The target was a deazaflavin-dependent oxidoreductase of the nitroreductase family from Nocardia uniformis, possibly represented by a single domain. Its site combined a partly hydrophobic strand surface with loops rich in acidic residues. The binder was a nanobody, numbered here sequentially along its chain. All structures and binding outcomes below were computed, and none was measured.

Target sequence: MNGRIGGHLPGWPSARILLLDHIGAKSGIHRTSPLMYHDEGEFVAVVASKGGQPTHPAWFHNLKANPDTTIQIDSAVQRVRARVATDAERDSLWQRCVAFYPGYEFFQRITRGRKIPIVILEPRE

Starting nanobody: QVQLQESGGGLVQPGGSLRLSCAASGTIYRPFKMGWYRQAPGKERELVASISLGGRTKYAESVEGRFTISRDNVKNTLYLQMNSLKPEDTAMYYCRDDSRNSWGQGTQVTVSS

Here is the predicted structure of the unmutated complex.
Amino acid sequence: MNGRIGGHLPGWPSARILLLDHIGAKSGIHRTSPLMYHDEGEFVAVVASKGGQPTHPAWFHNLKANPDTTIQIDSAVQRVRARVATDAERDSLWQRCVAFYPGYEFFQRITRGRKIPIVILEPRE
Amino acid sequence: QVQLQESGGGLVQPGGSLRLSCAASGTIYRPFKMGWYRQAPGKERELVASISLGGRTKYAESVEGRFTISRDNVKNTLYLQMNSLKPEDTAMYYCRDDSRNSWGQGTQVTVSS
Repeated sequence: MNGRIGGHLPGWPSARILLLDHIGAKSGIHRTSPLMYHDEGEFVAVVASKGGQPTHPAWFHNLKANPDTTIQIDSAVQRVRARVATDAERDSLWQRCVAFYPGYEFFQRITRGRKIPIVILEPRE
Repeated sequence: QVQLQESGGGLVQPGGSLRLSCAASGTIYRPFKMGWYRQAPGKERELVASISLGGRTKYAESVEGRFTISRDNVKNTLYLQMNSLKPEDTAMYYCRDDSRNSWGQGTQVTVSS
């Protein structure tokens, strides 16, 4: 990190990182994970790529189990509700995410059949 | 409920500068997208600039290069730095929470020699 939470990564200055709070679906343990996010204006999107591994990341399962959580961008904490993008939403989001980071297409190819989900984080009370 | 209050308007000569502020209060909810809009006499309200929580900005063509939108997500405050002001910028300026379609009361900017 360049010394800021929710800022840019060293060596990848266009990447934007949020801190995601999530609760272990089995363990109940509170966790915070740094994720690249995609700013869609009305919401942010996070891509469950896991570097192209054949299984979804733990945070994906955790958000499905407990969708109301918080994220941190820079110093600002935001209350959000997570939901998995629908097929139609994913098609549009995927194109924009790949335009930003073409490596997602490589990851999609090497998952050996796992369709990489996109999670939408919407503001909530 | 987010409450929005603009300030910083006034009378300025052409070529001058003003900085508008919009304080958002009332809840821990922070709007994902906020914007400045303006309405001149006899015209429709128009977008001036918008900014997302992540800092993505958009500007009307007529103000690009002269105005800068920014936000302080900790203070939940939106700013508009207006430089090189022209008589055509004269309008009531409104802060908006685009996510909830909530508006401030407006602050008058008048650019006149």

At the start, the nanobody's CDR1 lay against target strand residues including Val44, Val80 and Pro123. CDR2 reached target Arg16, Asp39, Ile73 and Gln78, and CDR3 reached the terminal Glu125. Each step introduced one mutation into the incumbent, the best design up to that point.

## Step 1: position 54

G54Q, in CDR2, reduced predicted binding. The backbone of Gly54 had formed a hydrogen bond with target Arg16, whereas the glutamine variant could not be placed reliably on the target. Glycine takes little room and allows unusual backbone angles, and either property may have mattered.

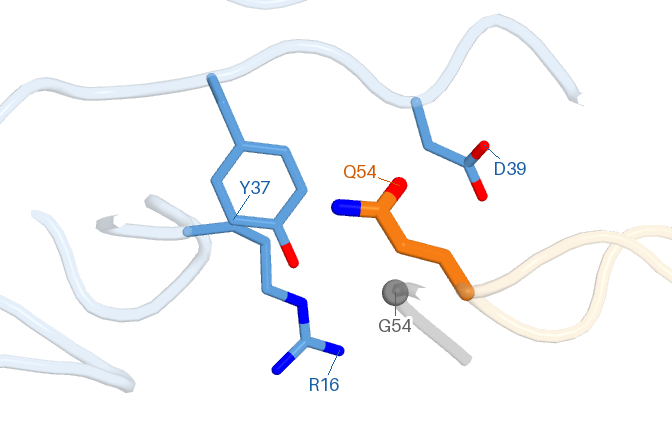
G54Q near target Arg16, Tyr37 and Asp39, with the old side chain in gray, the new one in orange and target residues in blue. In every panel, a dashed line is a polar contact in that particular model; the text follows the consensus of the predictions, so the two can differ.

## Step 2: position 52

S52N, also in CDR2, was predicted to impair binding. Ser52 had been hydrogen-bonded to target Asp39, and the variant's binding mode was uncertain. Asparagine can also donate hydrogen bonds, but its larger amide may not reproduce the geometry of a short hydroxyl.

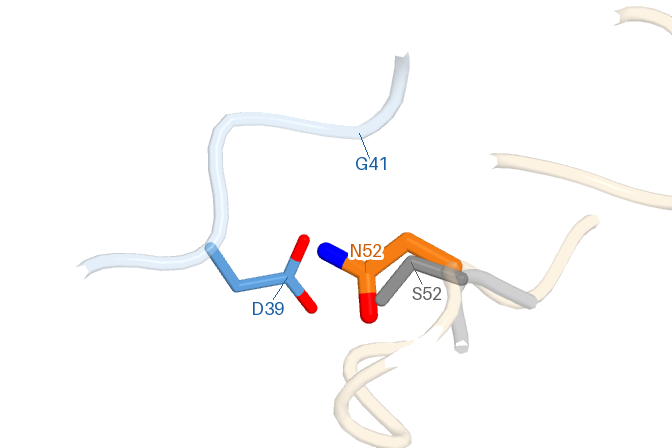
S52N, overlaid on the earlier design's pose, with target Asp39 and Gly41.

## Step 3: position 54

The predicted effect of G54M was negative. No dependable complex emerged to compare with glycine's backbone bond to target Arg16. Since both a polar and a nonpolar replacement had fared poorly, having a side chain at all seemed the likelier problem.

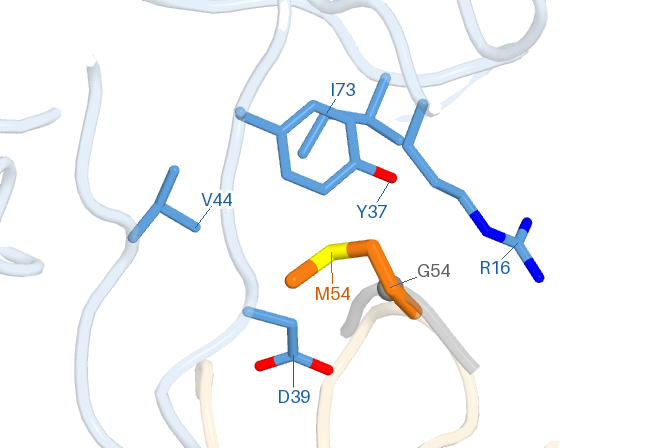
G54M with target Arg16, Tyr37, Asp39, Val44 and Ile73.

## Step 4: position 98

With D98Y, in CDR3, predicted binding was improved. Asp98 had only grazed target Glu42, whereas the tyrosine packed against it. Removing a negative charge beside an acidic loop and adding a broad ring could both have helped. This variant became the incumbent.

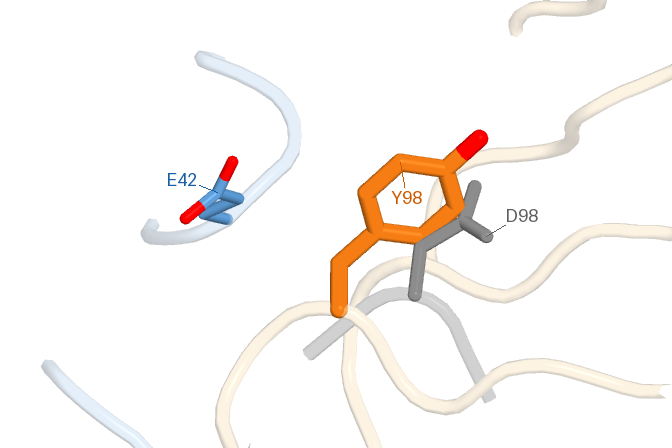
D98Y beside target Glu42.

## Step 5: position 54

G54N sharply decreased predicted affinity. In the incumbent, the Gly54 backbone bonded to target Asp39 as well as Arg16, but the variant had no well-defined pose. Asparagine often substitutes for glycine in turns, so the result suggested a shortage of space.

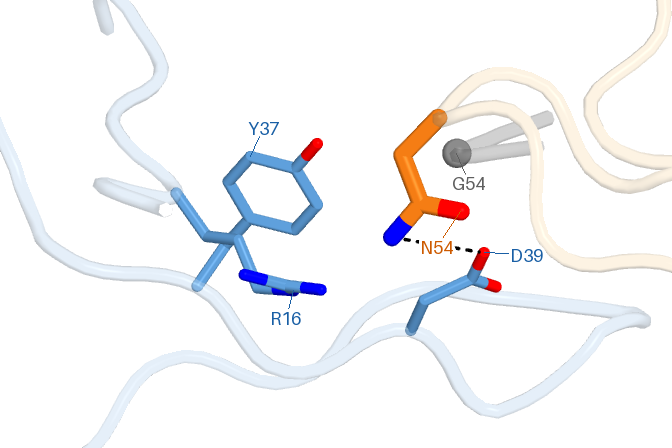
G54N with target Arg16, Tyr37 and Asp39.

## Step 6: position 32

F32P, in CDR1, was predicted to be highly damaging. Phe32 had rested on target Glu42, Phe43, Val44, Val80, Glu122 and Pro123, and the model could not settle on a position for the proline variant. Proline probably left much of this patch uncovered and may also have distorted the loop.

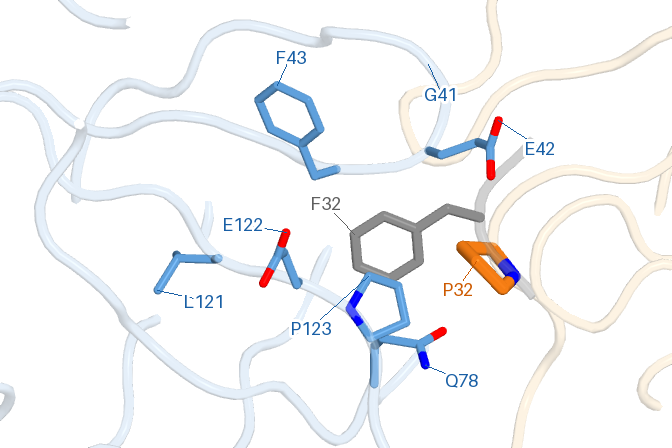
F32P with target Gly41 to Phe43, Gln78 and Leu121 to Pro123.

## Step 7: position 28

I28S, in CDR1, was predicted to be advantageous. Ile28 had packed against target Arg79, and serine formed a hydrogen bond to it instead, plausibly a better match for a charged neighbor. Elsewhere, binder Phe32 gained contact with target Gln78, while binder Lys33 and Tyr98 stopped packing against target Glu42, so the benefit may not have been purely local. The mutation was carried forward alongside D98Y.

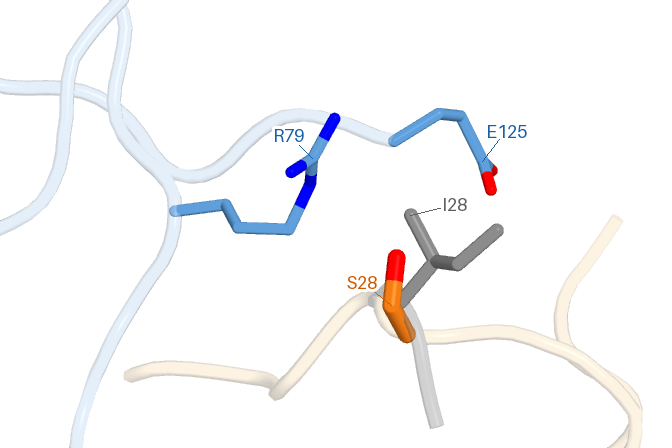
I28S with target Arg79 and Glu125.

## Step 8: position 52

Predicted binding was greatly reduced by S52V. Valine had no hydroxyl to continue serine's hydrogen bond with target Asp39, and the variant's placement was unreliable. A branched, nonpolar group was probably a poor neighbor for that carboxylate.

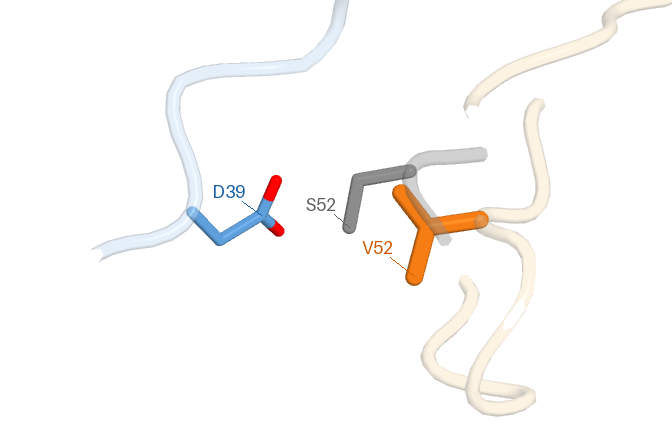
S52V beside target Asp39.

## Step 9: position 100

R100V, in CDR3, had a strongly negative predicted effect. Arg100 had made a salt bridge with target Glu125, and no trustworthy pose was obtained with valine. The loss of both charge and reach suggested that this ion pair helped anchor the loop.

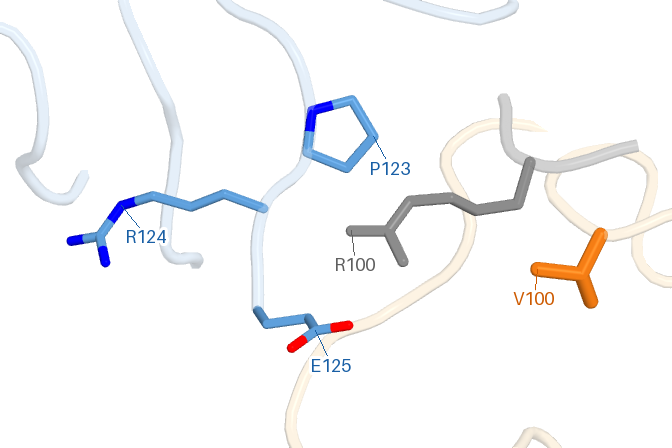
R100V with target Pro123, Arg124 and Glu125.

## Step 10: position 99

S99N, in CDR3, increased predicted affinity. Like serine, asparagine hydrogen-bonded to the backbone of target Glu42 and packed against target Pro123, so its own contacts did not explain the gain. Binder Lys33 and Tyr98 recovered their packing against Glu42, although Lys33 lost a backbone-to-backbone bond with target Gly41. The amide may have seated the loops slightly differently. The new incumbent carried I28S/D98Y/S99N.

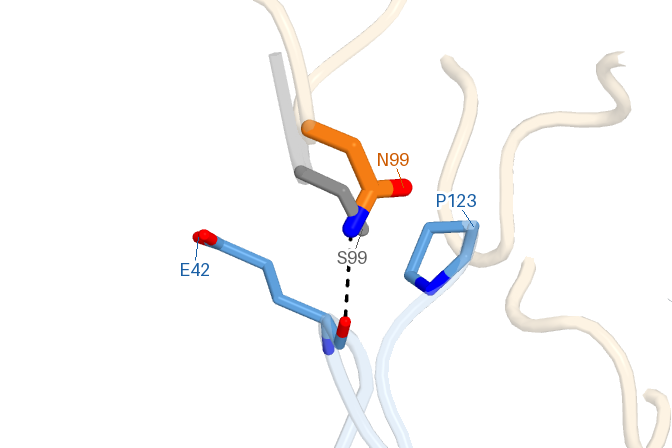
S99N with target Glu42 and Pro123.

## Step 11: position 52

S52R was predicted to impair binding. Serine had bonded to target Asp39 and packed against target Gly41. Arginine touched both, forming a salt bridge with Asp39 and a hydrogen bond to its backbone, but binder Gly54 lost its own bond to Asp39. Together with the asparagine and valine results, this suggested that a compact hydroxyl suited the position better than extra bulk, even of complementary charge.

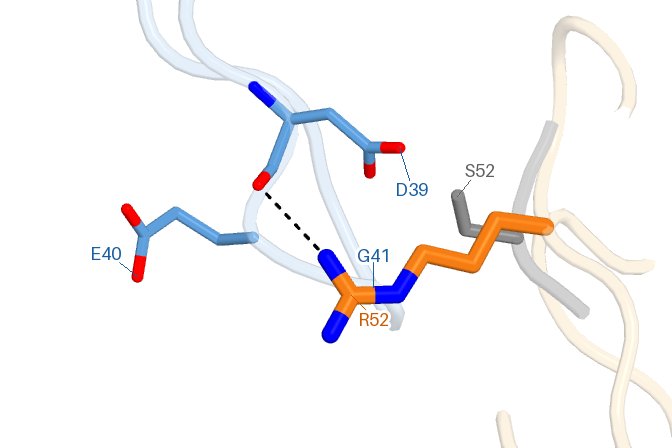
S52R with target Asp39, Glu40 and Gly41.

## Step 12: position 53

L53I, in CDR2, greatly reduced predicted binding. Leu53 had packed against target Ile73 and Gln78. With isoleucine the nanobody shifted, and the residue left Ile73 to lie against target Gly41, Phe43, Gln78 and Pro123, with a backbone-to-backbone bond to Gly41. Binder Arg30 lost target Gln78, and binder Phe32 lost target Glu42 and Phe43. Branching closer to the backbone apparently spoiled the fit despite similar hydrophobicity.

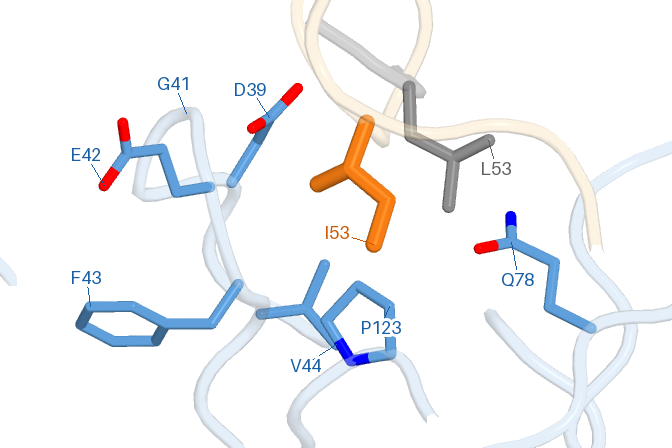
L53I with target Asp39, Gly41 to Val44, Gln78 and Pro123.

## Step 13: position 54

Predicted affinity fell steeply with G54R. Glycine's backbone had bonded to target Arg16 and Asp39, while the variant's pose remained unresolved. Any attraction to Asp39 was presumably outweighed by the crowding or backbone strain suspected for the other replacements.

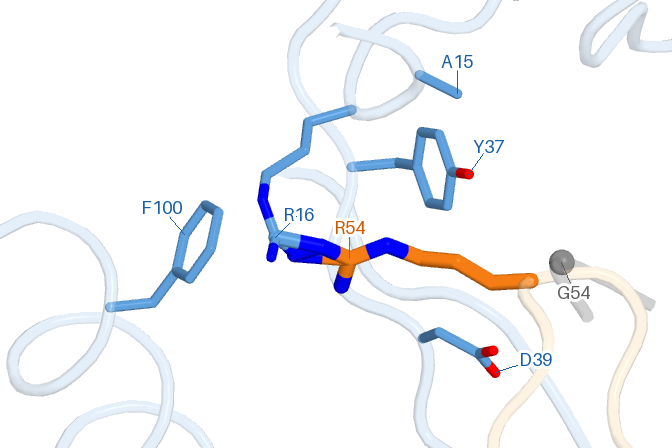
G54R with target Ala15, Arg16, Tyr37, Asp39 and Phe100.

## Step 14: position 53

L53D was predicted to impair binding severely. Leucine's packing against target Ile73 and Gln78 gave way to an uncertain arrangement. A short carboxylate was probably ill-suited to covering Ile73, particularly with the acidic target loop nearby.

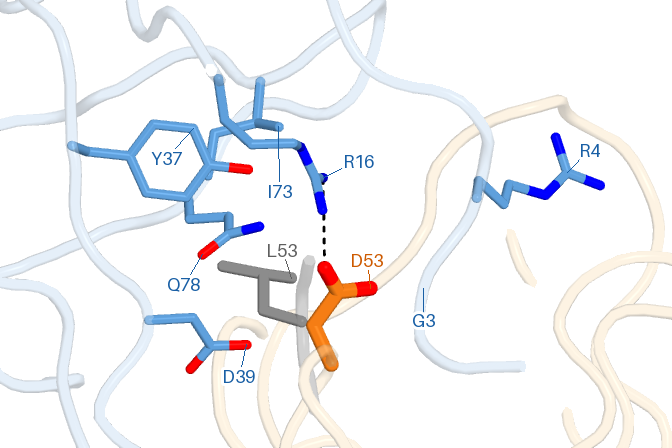
L53D with target Gly3, Arg4, Arg16, Tyr37, Asp39, Ile73 and Gln78.

## Step 15: position 53

The predicted effect of L53N was strongly negative. Asparagine hydrogen-bonded to target Gln78 but gave up leucine's packing there and on target Ile73. Binder Arg30 gained a bond to the backbone of target Val77, while binder Gly54 lost its bond to target Asp39. The new polar contacts apparently could not replace leucine's particular nonpolar shape.

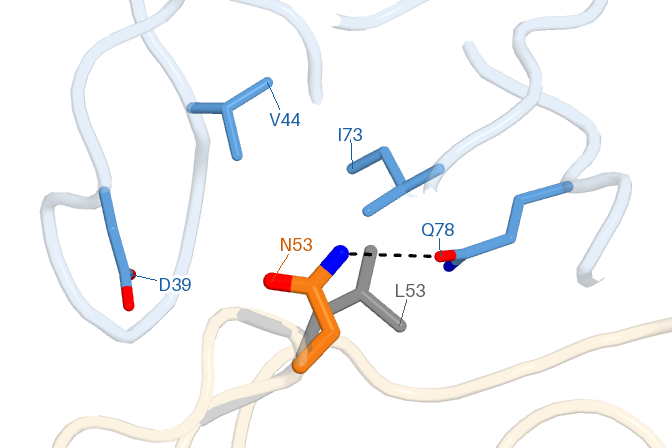
L53N with target Asp39, Val44, Ile73 and Gln78.

## Step 16: position 32

F32D was predicted to be severely damaging. The ring had spanned target Glu42 to Val44, Gln78, Val80, Glu122 and Pro123, and the aspartate variant found no convincing position. As with proline, lost aromatic packing was the likely cause, perhaps compounded by repulsion from the target's glutamates.

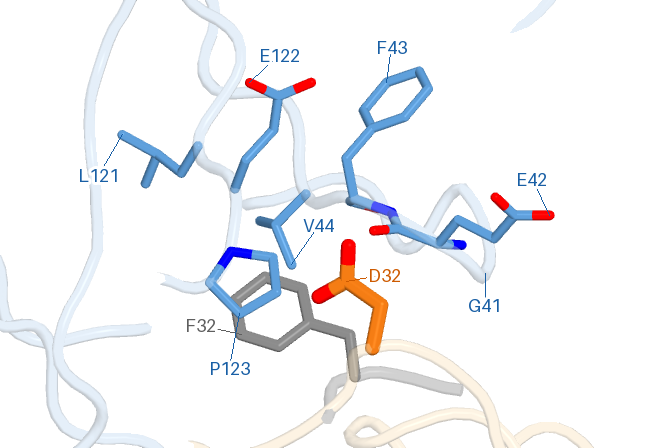
F32D, overlaid on the earlier design's pose, with target Gly41 to Val44 and Leu121 to Pro123.

## Step 17: position 30

R30N, in CDR1, left predicted binding essentially unchanged. Arginine and asparagine both packed against target Gln78, suggesting that this contact required neither a long side chain nor a positive charge. The incumbent, with Arg30, was retained.

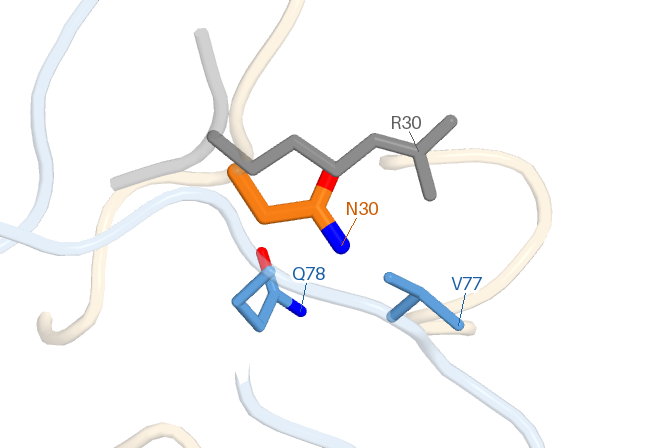
R30N with target Val77 and Gln78.

## Step 18: position 33

K33E, in CDR1, caused a large decrease in predicted affinity. Lys33 had packed against target Gly41 and Glu42, and in the starting design had formed a salt bridge with Glu42. The variant could not be positioned with any certainty, plausibly because the acidic loop repelled the new glutamate.

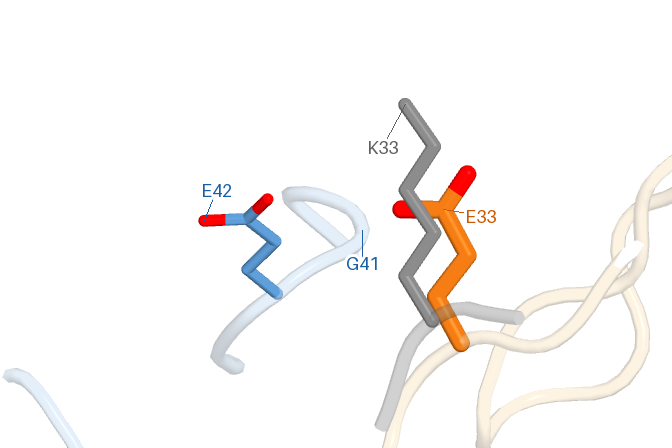
K33E with target Gly41 and Glu42.

## Final design

The best design was I28S/D98Y/S99N, with a confidently modelled interface and predicted binding greatly improved over the start.

Final sequence: QVQLQESGGGLVQPGGSLRLSCAASGTSYRPFKMGWYRQAPGKERELVASISLGGRTKYAESVEGRFTISRDNVKNTLYLQMNSLKPEDTAMYYCRDYNRNSWGQGTQVTVSS

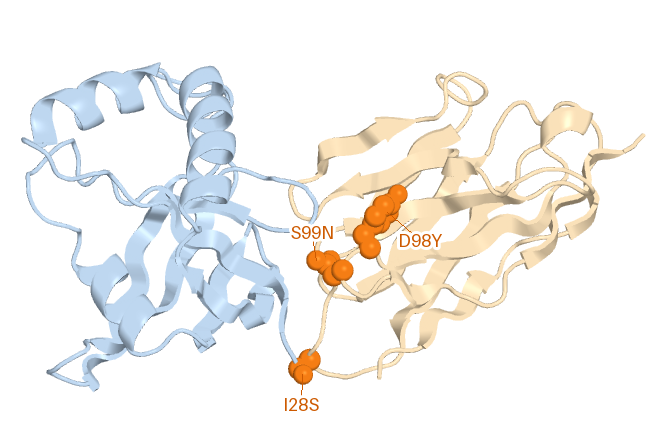
The final complex, with the target in pale blue, the nanobody in pale orange and side chains that differ from the start as orange spheres.

## What the predictions favor

The predictions favored an aromatic ring at binder position 32, covering the patch around target Phe43, Val44, Val80 and Pro123, and leucine at 53 against target Ile73 and Gln78. Even isoleucine was a poor substitute for that leucine. On either side of it, they favored a small hydroxyl at 52 for target Asp39 and glycine at 54, whose backbone bonded to target Arg16 and Asp39. Every larger residue tried at 52 or 54 reduced predicted binding.

Along the target's acidic edge, the preferred binder residues were Lys33 and Tyr98 against Glu42, Asn99 bonding to the Glu42 backbone, and Arg100 paired with Glu125. Serine was favored over isoleucine at binder position 28, although its bond to target Arg79 was not among the final contacts, and position 30 tolerated asparagine. The changes to avoid were acidic side chains facing the target's acidic loop, loss of the charge at 100, added bulk at 52 or 54, and trading the close packing at 32 or 53 for polar groups.